# Designing a minibinder against a putative oxidoreductase from Actinomycetota

Target: MDLDLTDKRVLVTGGSKGIGRSMAQTLLTEGAKVAICARDADGLAAAAGELSASGEVHHRPTDMAVEGEPSALVEWAADQLGGLDIVVSNVSAMAGTDWTASVNVDLVRTDELLRAALGRMGDHEGANIVCIGSRAANTGAPRIPAYAAVKAATVSMVKSLALEVARRGIRVNVVSPGDIIFPGGTWDKAREEGGKLWESTVKQNPFRRLGTPEEVANVVAFLVSDRASFVTGANYLVDGGATTGLQI

Starting binder: GDDDDADFLFFIMFAAQYGPDPKSLLQQLRDVLDDDDDDDISDDVREMMREAIRLIEENDDDDDRR

The two are predicted to dock like this:
Amino acid sequence: MDLDLTDKRVLVTGGSKGIGRSMAQTLLTEGAKVAICARDADGLAAAAGELSASGEVHHRPTDMAVEGEPSALVEWAADQLGGLDIVVSNVSAMAGTDWTASVNVDLVRTDELLRAALGRMGDHEGANIVCIGSRAANTGAPRIPAYAAVKAATVSMVKSLALEVARRGIRVNVVSPGDIIFPGGTWDKAREEGGKLWESTVKQNPFRRLGTPEEVANVVAFLVSDRASFVTGANYLVDGGATTGLQI
Amino acid sequence: GDDDDADFLFFIMFAAQYGPDPKSLLQQLRDVLDDDDDDDISDDVREMMREAIRLIEENDDDDDRR
């Protein structure tokens, strides 16, 4: 299947590392033009330098927690790319119990980002948004309640936005990763040691493994492509079946 | 239950590496361990929490760019 992403103009927030980096790489490999952001200017420039081997990439240091910065990022990205077709919203406070940071970054500043993006997107079938959720949105998570709550709120916010902008031909979806392992990361070190933490974690996944960032990026690439033209307001779990509750 | 603690451990290990405030997340994990009155946490889970703290601290020492 050809995703037909050549020359699509994409903003990926938080694209210097982790899942965001893999999404940026996958989209560039598919021929998209990509703008990325992160807080750490040096790490971001290094990531952009490496990504540039795969295509046109632009980068801007950005603190997504600061009012006005998400809007400025969108204006900059649209100017650099010559317009804006796709936004992948990936920045989170990742604050398990900090309600103020979680509500600000994951909800209030994300709404600012998405509203600014909708102002720069054309009314056409190819325009769309993906927000990165979490399987925590779909389960009880008593030790990380603020994170789980804002990830669940994101699913609701995306559904409402998808319905609001459908007449413009704009799609809005969530991709919700489960447990993902990164080369050289903490879970990779746990795997190399083979201790009780690793064995217990792996046993809980129906596939008896963790997912890769590329496995998440592939689903995102499909969802932002015209091959997903009838998909809007969806929440796509990418978790190997680890979330046992039904999505009704 | 043990499932709730597994989700917490995964989140902490991930967010300590890719999140903006790894020290706050490590402290949350330590606070859980220091609560000797929490009967819902098995000895096995407490051992896994200690392992997680060690791995996060060793990774932070190896990769001081977060």

Every structure and binding effect below is computed rather than measured.

## The binder's loop and helix 1

Step 1 is I41L, in a binder loop where isoleucine rests against the target's R143. In this variant, the binder's predicted hold on the target is essentially unchanged. Leucine only grazes R143, suggesting that this contact matters little. The starting design remains the running best.

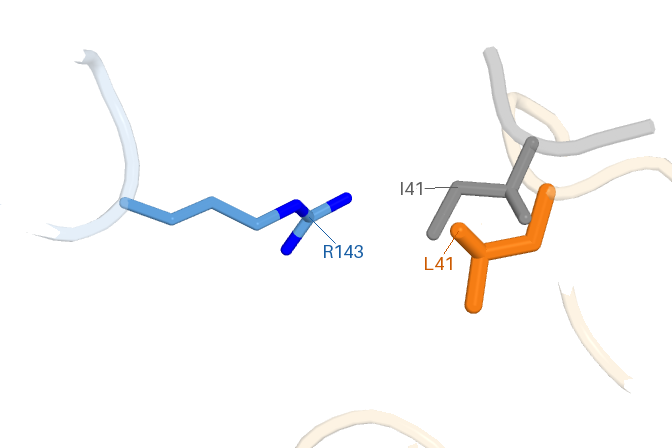
I41L beside the target's R143, with the old side chain gray, the new one orange and target residues blue. In every panel, a dashed line is a polar contact in that particular model; a bond that most other predictions lack is treated as absent in the text.

Step 2 is F14D in helix 1, replacing a ring that lies against the target's M94 and F182. The predicted consequence is strengthened binding. Aspartate hydrogen-bonds to the target's W187, while binder F10 shifts from target D179 and I180 toward S200, T201 and Q204. These gains may outweigh the like charge of the target's adjacent D179. F14D joins the running best.

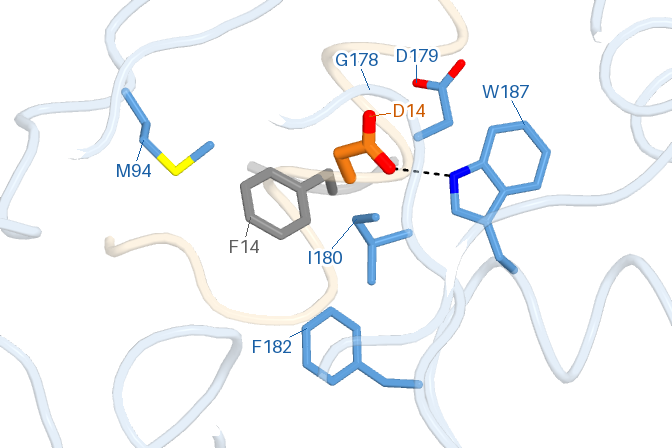
F14D among target residues M94, D179, F182 and W187.

## Helix 3 and the target's charged residues

Step 3 is E51R+N59V. E51 touches the target's L197 and bonds to its backbone, close to the like-charged E193, while N59 contacts target T186. Incorporating the pair is expected to reduce affinity sharply. Arginine forms a salt bridge with E193 but gives up L197, and valine touches target T186 and K189. The lost backbone bond may matter, though neither mutation is tested alone. Both are dropped.

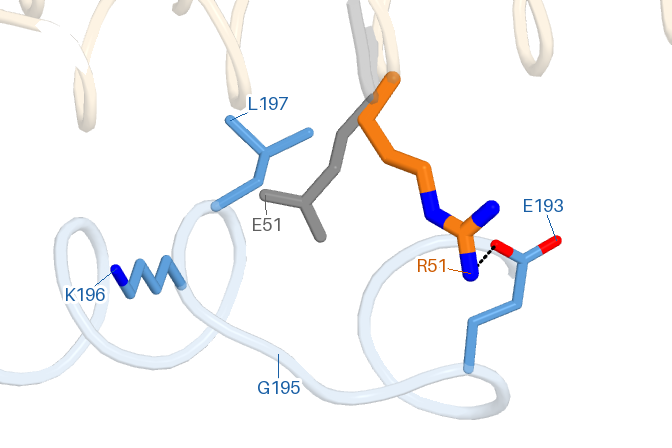
E51R near target residues E193, K196 and L197.

Step 4 is E47F, at a glutamate that forms a salt bridge with the target's K196. The model suggests that this greatly hinders recognition of the target. The ring still touches K196 but cannot balance its charge, and binder Q17 loses a backbone bond to target W187. Placing a large hydrophobe beside the lysine is probably a poor trade, and E47 stays.

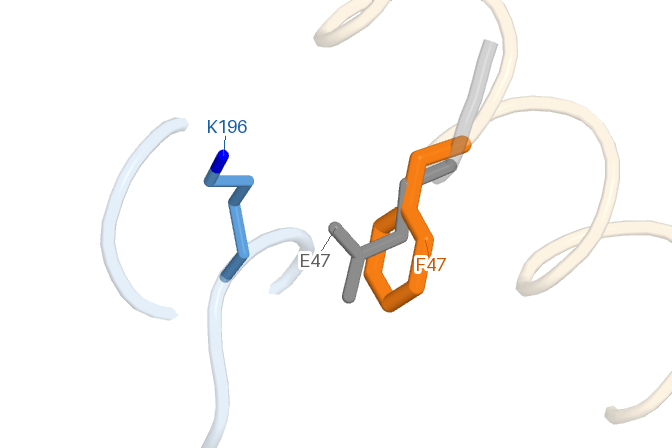
E47F beside the target's K196.

## Along helix 1

Step 5 is D7L+F11D+M13F. D7 pairs with the target's R135, F11 nestles among target M94, G96, I144 and Y147, and M13 contacts target T186, W187 and L197. Introduced together, these mutations leave predicted affinity severely compromised. L7 touches target Q204, and F13 keeps methionine's contacts while adding target A190. D11 bridges to R135 but abandons the hydrophobic pocket and sits near the target's acidic D179. That makes it the likeliest culprit, although it is not isolated. None is kept.

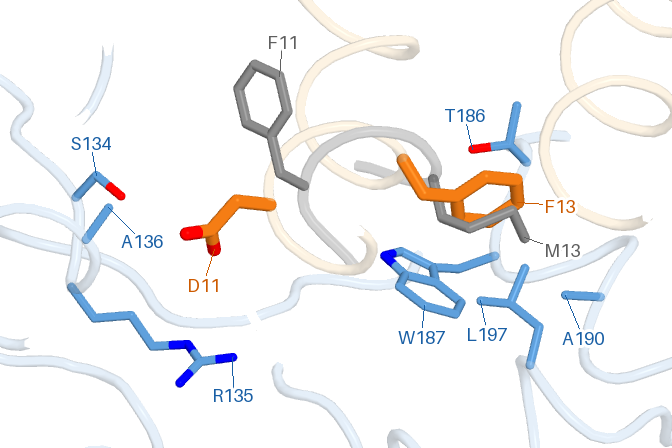
M13F and F11D with target residues including R135, T186, W187 and L197.

Step 6 is Q17E+D44L+E58D. Q17 hydrogen-bonds to the target backbone at I180, F182 and W187. In helix 3, D44 pairs with target K196 and E58 sits near target E193. With these mutations, affinity will probably fall steeply. E17 bonds to target T186 instead, L44 touches K196 without a salt bridge, and D58 has no steady contact. Glutamate lacks glutamine's hydrogen-bond donor, which could explain the lost backbone bonds, but the damage may be shared. The set is discarded.

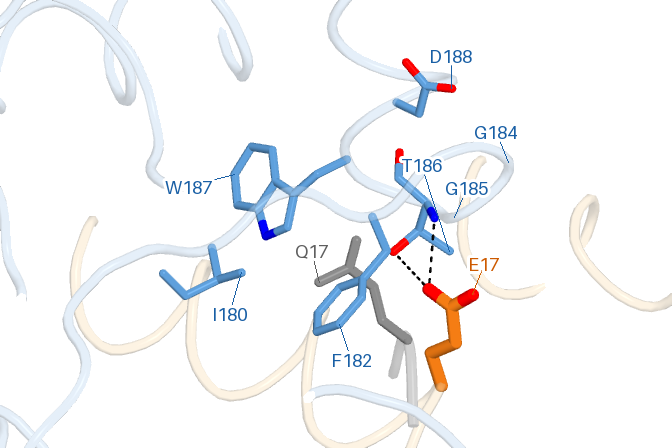
Q17E beside target residues I180, F182, T186 and W187.

Step 7 is D7N, at the aspartate paired with the target's R135. In this variant, the modelled hold on the target is about the same. Asparagine hydrogen-bonds to target R135 and Q204, so a negative charge seems dispensable here. The running best keeps D7.

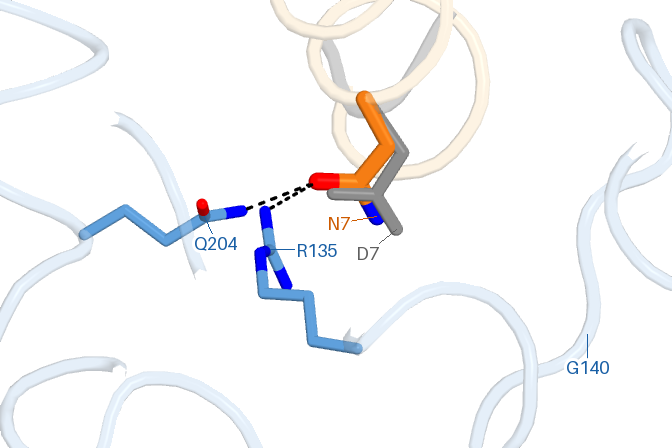
D7N near the target's R135 and Q204.

## The end of helix 1 and nearby positions

Step 8 is Y18E+N59H. Y18 lies against target K17, G18, M94 and F182, and N59 against target T186. The computed consequence is stronger binding. E18 retains G18 and F182 and hydrogen-bonds to the backbone of target I19, while H59 spans target G185, T186 and K189. A backbone NH is a natural partner for a carboxylate, but either mutation could be responsible. Both enter the running best.

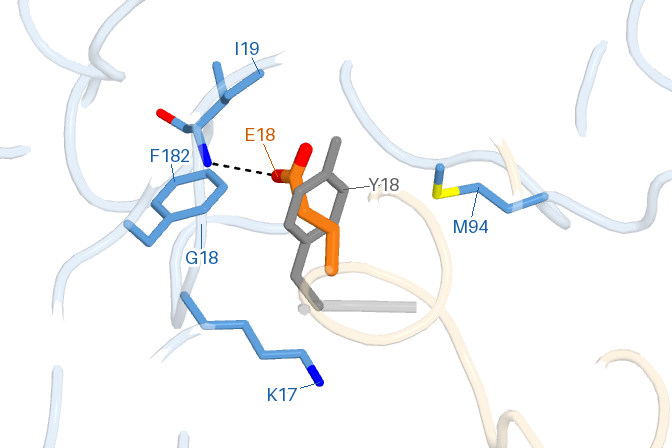
Y18E among target residues K17, G18, I19 and F182.

Step 9 is Q17L+P20V+V32W. Q17 bonds to the target backbone at I180, T186 and W187, the loop residue P20 touches target A93, and V32 in helix 2 grazes target R143. Incorporating all three is predicted to cut affinity drastically. V20 reaches target M94 and W32 leans on R143, but leucine cannot make Q17's bonds. The binder shifts, losing its D4, D5 and F8 contacts with target P142, R143 and I144, respectively. Lost anchoring or added bulk could be responsible, and the set is dropped.

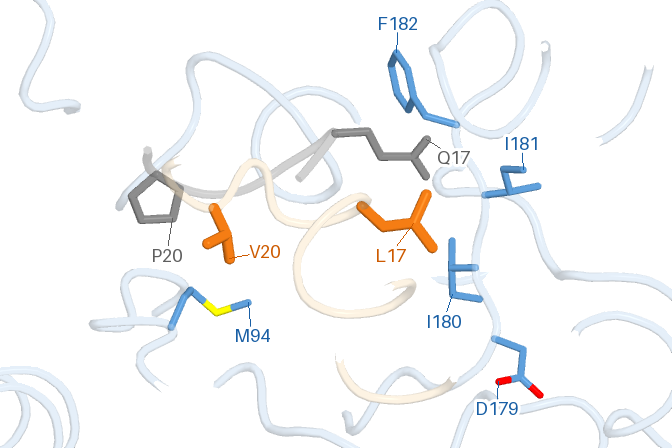
Q17L and P20V near target M94, I180 and F182, with the old binder laid onto the new pose.

## The rim of the interface

Step 10 is A6L+V32A+I41L. A6 only brushes the target's S200, and V32 and I41 only brush its R143. The model suggests that this combination enhances recognition. The new side chains remain just as marginal, and binder F8 loses target I144, so the contacts do not explain the gain. I41L alone made no clear difference earlier. All three are carried forward.

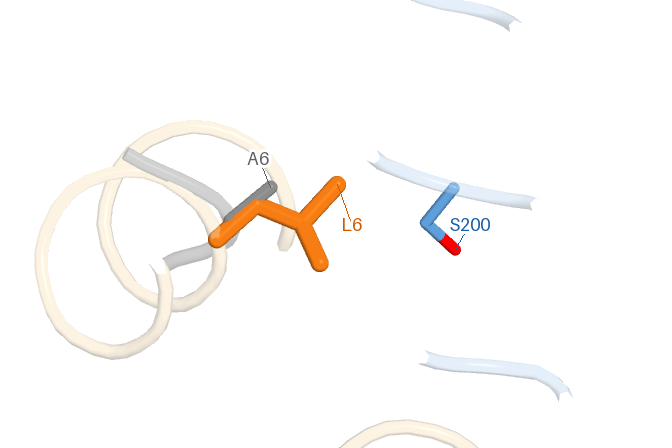
A6L beside the target's S200.

Step 11 is D36T+I56V+E58K. The loop residue D36 has no steady target contact, I56 skims target T186, and E58 touches target K189. Introduced into the binder, these leave predicted affinity roughly conserved. Each replacement makes much the same contacts, even with the charge reversed at 58, suggesting tolerant positions. The running best is unchanged.

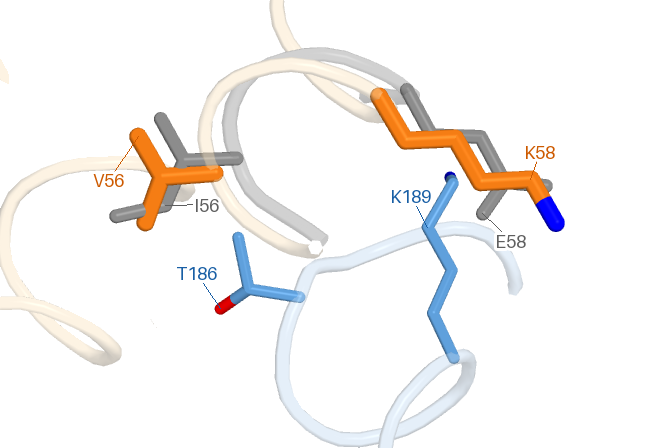
E58K and I56V near the target's T186 and K189.

## Helix 1 around the target's R135 and W187

Step 12 is F10Q, replacing a ring that contacts target W187, L197, S200, T201 and Q204. With this mutation, affinity will probably stay put. Glutamine hydrogen-bonds to target R135, T201 and Q204 and still touches W187. Polar bonds apparently compensate for the lost ring in this partly polar site. F10 stays in the running best.

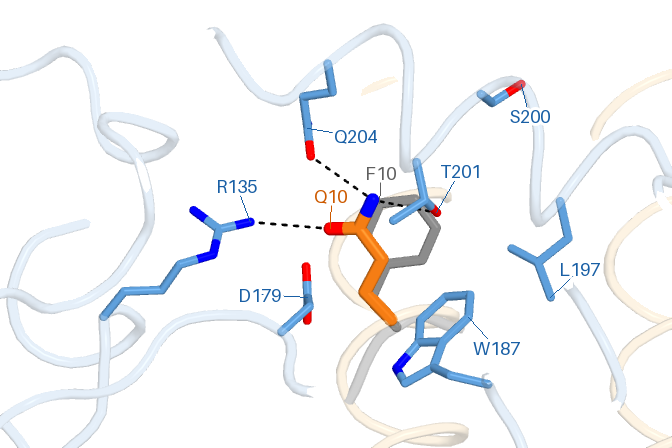
F10Q among target residues R135, W187, T201 and Q204.

Step 13 is D7F+P20M+E58K. D7 now only skims target R135, G140 and Q204, P20 grazes target A93, and E58 touches target K189. In this variant, the predicted hold is little changed. F7 settles against target R135, A136, T139, A141 and I144, M20 reaches target M94, and K58 retains K189. Losses elsewhere, including binder Q17's bond to target T186, may offset the extra packing. None is adopted.

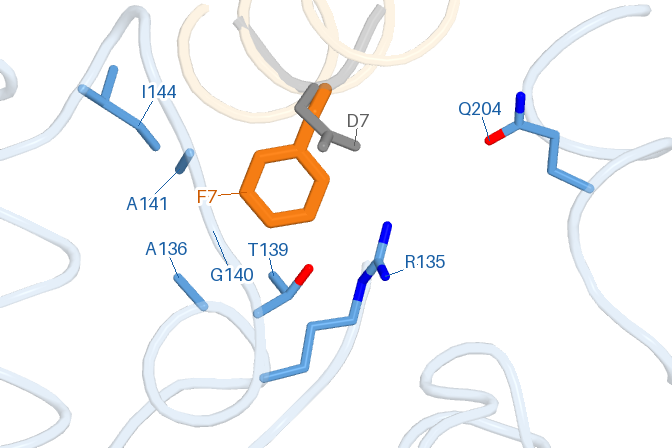
D7F among target residues R135, A136, T139, A141 and I144.

Step 14 is D14F+A32V+I56V. D14 bonds to the target's W187 beside D179, while A32 and I56 graze target R143 and T186, respectively. The predicted consequence is weakened binding. Both valines stay marginal, and F14 contacts target I19 and M94. The W187 bond disappears, as does binder Q17's bond to that residue's backbone. This fits the preference for aspartate in step 2, although A32V could contribute. The set is not kept.

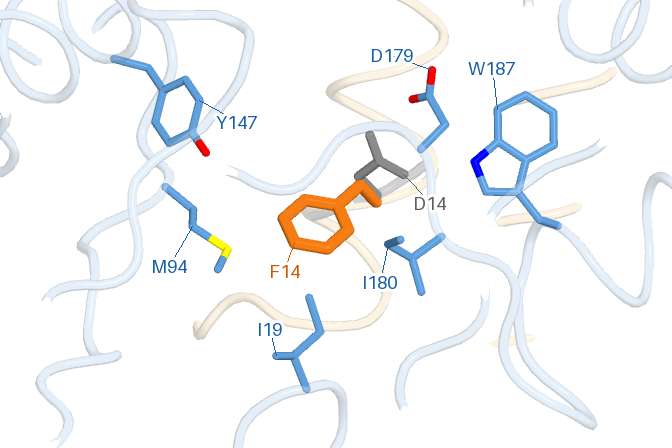
D14F near target residues I19, M94, D179 and W187.

Step 15 is D7F+L9I+F10Q. D7 skims target R135, G140 and Q204, L9 grazes target L197, and F10 lies against the target's W187 and the L197–Q204 stretch. Incorporating these is expected to boost affinity. F7 covers the target patch from R135 to I144, I9 rests on L197, and Q10 bonds to R135, T201 and Q204. Neither F10Q alone nor D7F with other partners gave a clear gain, so they may cooperate, or L9I may supply the difference. All three are kept.

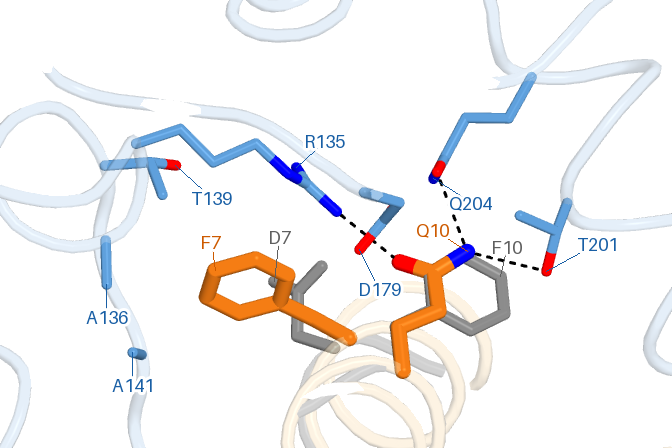
F10Q and D7F near target residues R135, A136, T201 and Q204.

## The whole interface

Step 15 gives the best design overall, predicted to bind far better than the start. It carries A6L+D7F+L9I+F10Q+F14D+Y18E+V32A+I41L+N59H.

Final binder: GDDDDLFFIQFIMDAAQEGPDPKSLLQQLRDALDDDDDDDLSDDVREMMREAIRLIEEHDDDDDRR

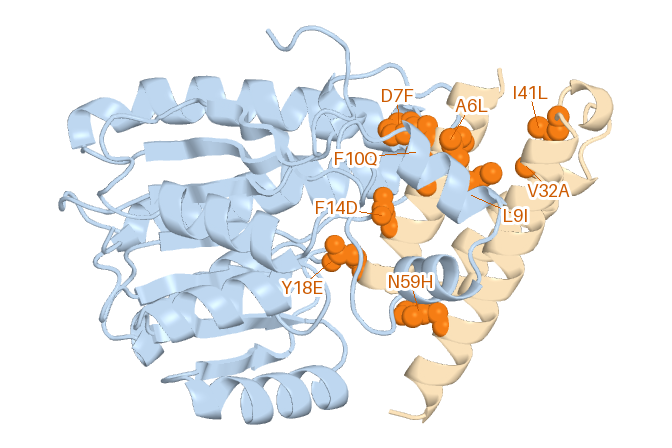
The final complex, with the target pale blue, the binder pale orange and side chains that differ from the start as orange spheres.

The predictions favor a helix 1 that combines hydrophobic packing with well-placed hydrogen bonds. Binder F7, F8 and F11 share the target surface around I144, with F11 reaching M94 and Y147, while binder I9 and M13 cover target L197. The polar positions are Q10 for target R135, T201 and Q204, D14 for W187, Q17 for the backbone at I180, T186 and W187, and E18 for the I19 backbone. Of these, only D14 improved predicted binding in isolation.

In helix 3, the predictions favor keeping acidic D44 and E47 beside target K196, E51 against the target's K196–L197 backbone, and H59 over target G185, T186 and K189. They disfavor a ring at binder position 14 or 47 and, on the evidence of combined mutations, a charge at 11 or the loss of glutamine at 17. A new salt bridge is unlikely to be worth giving up a hydrophobic pocket or a backbone hydrogen bond.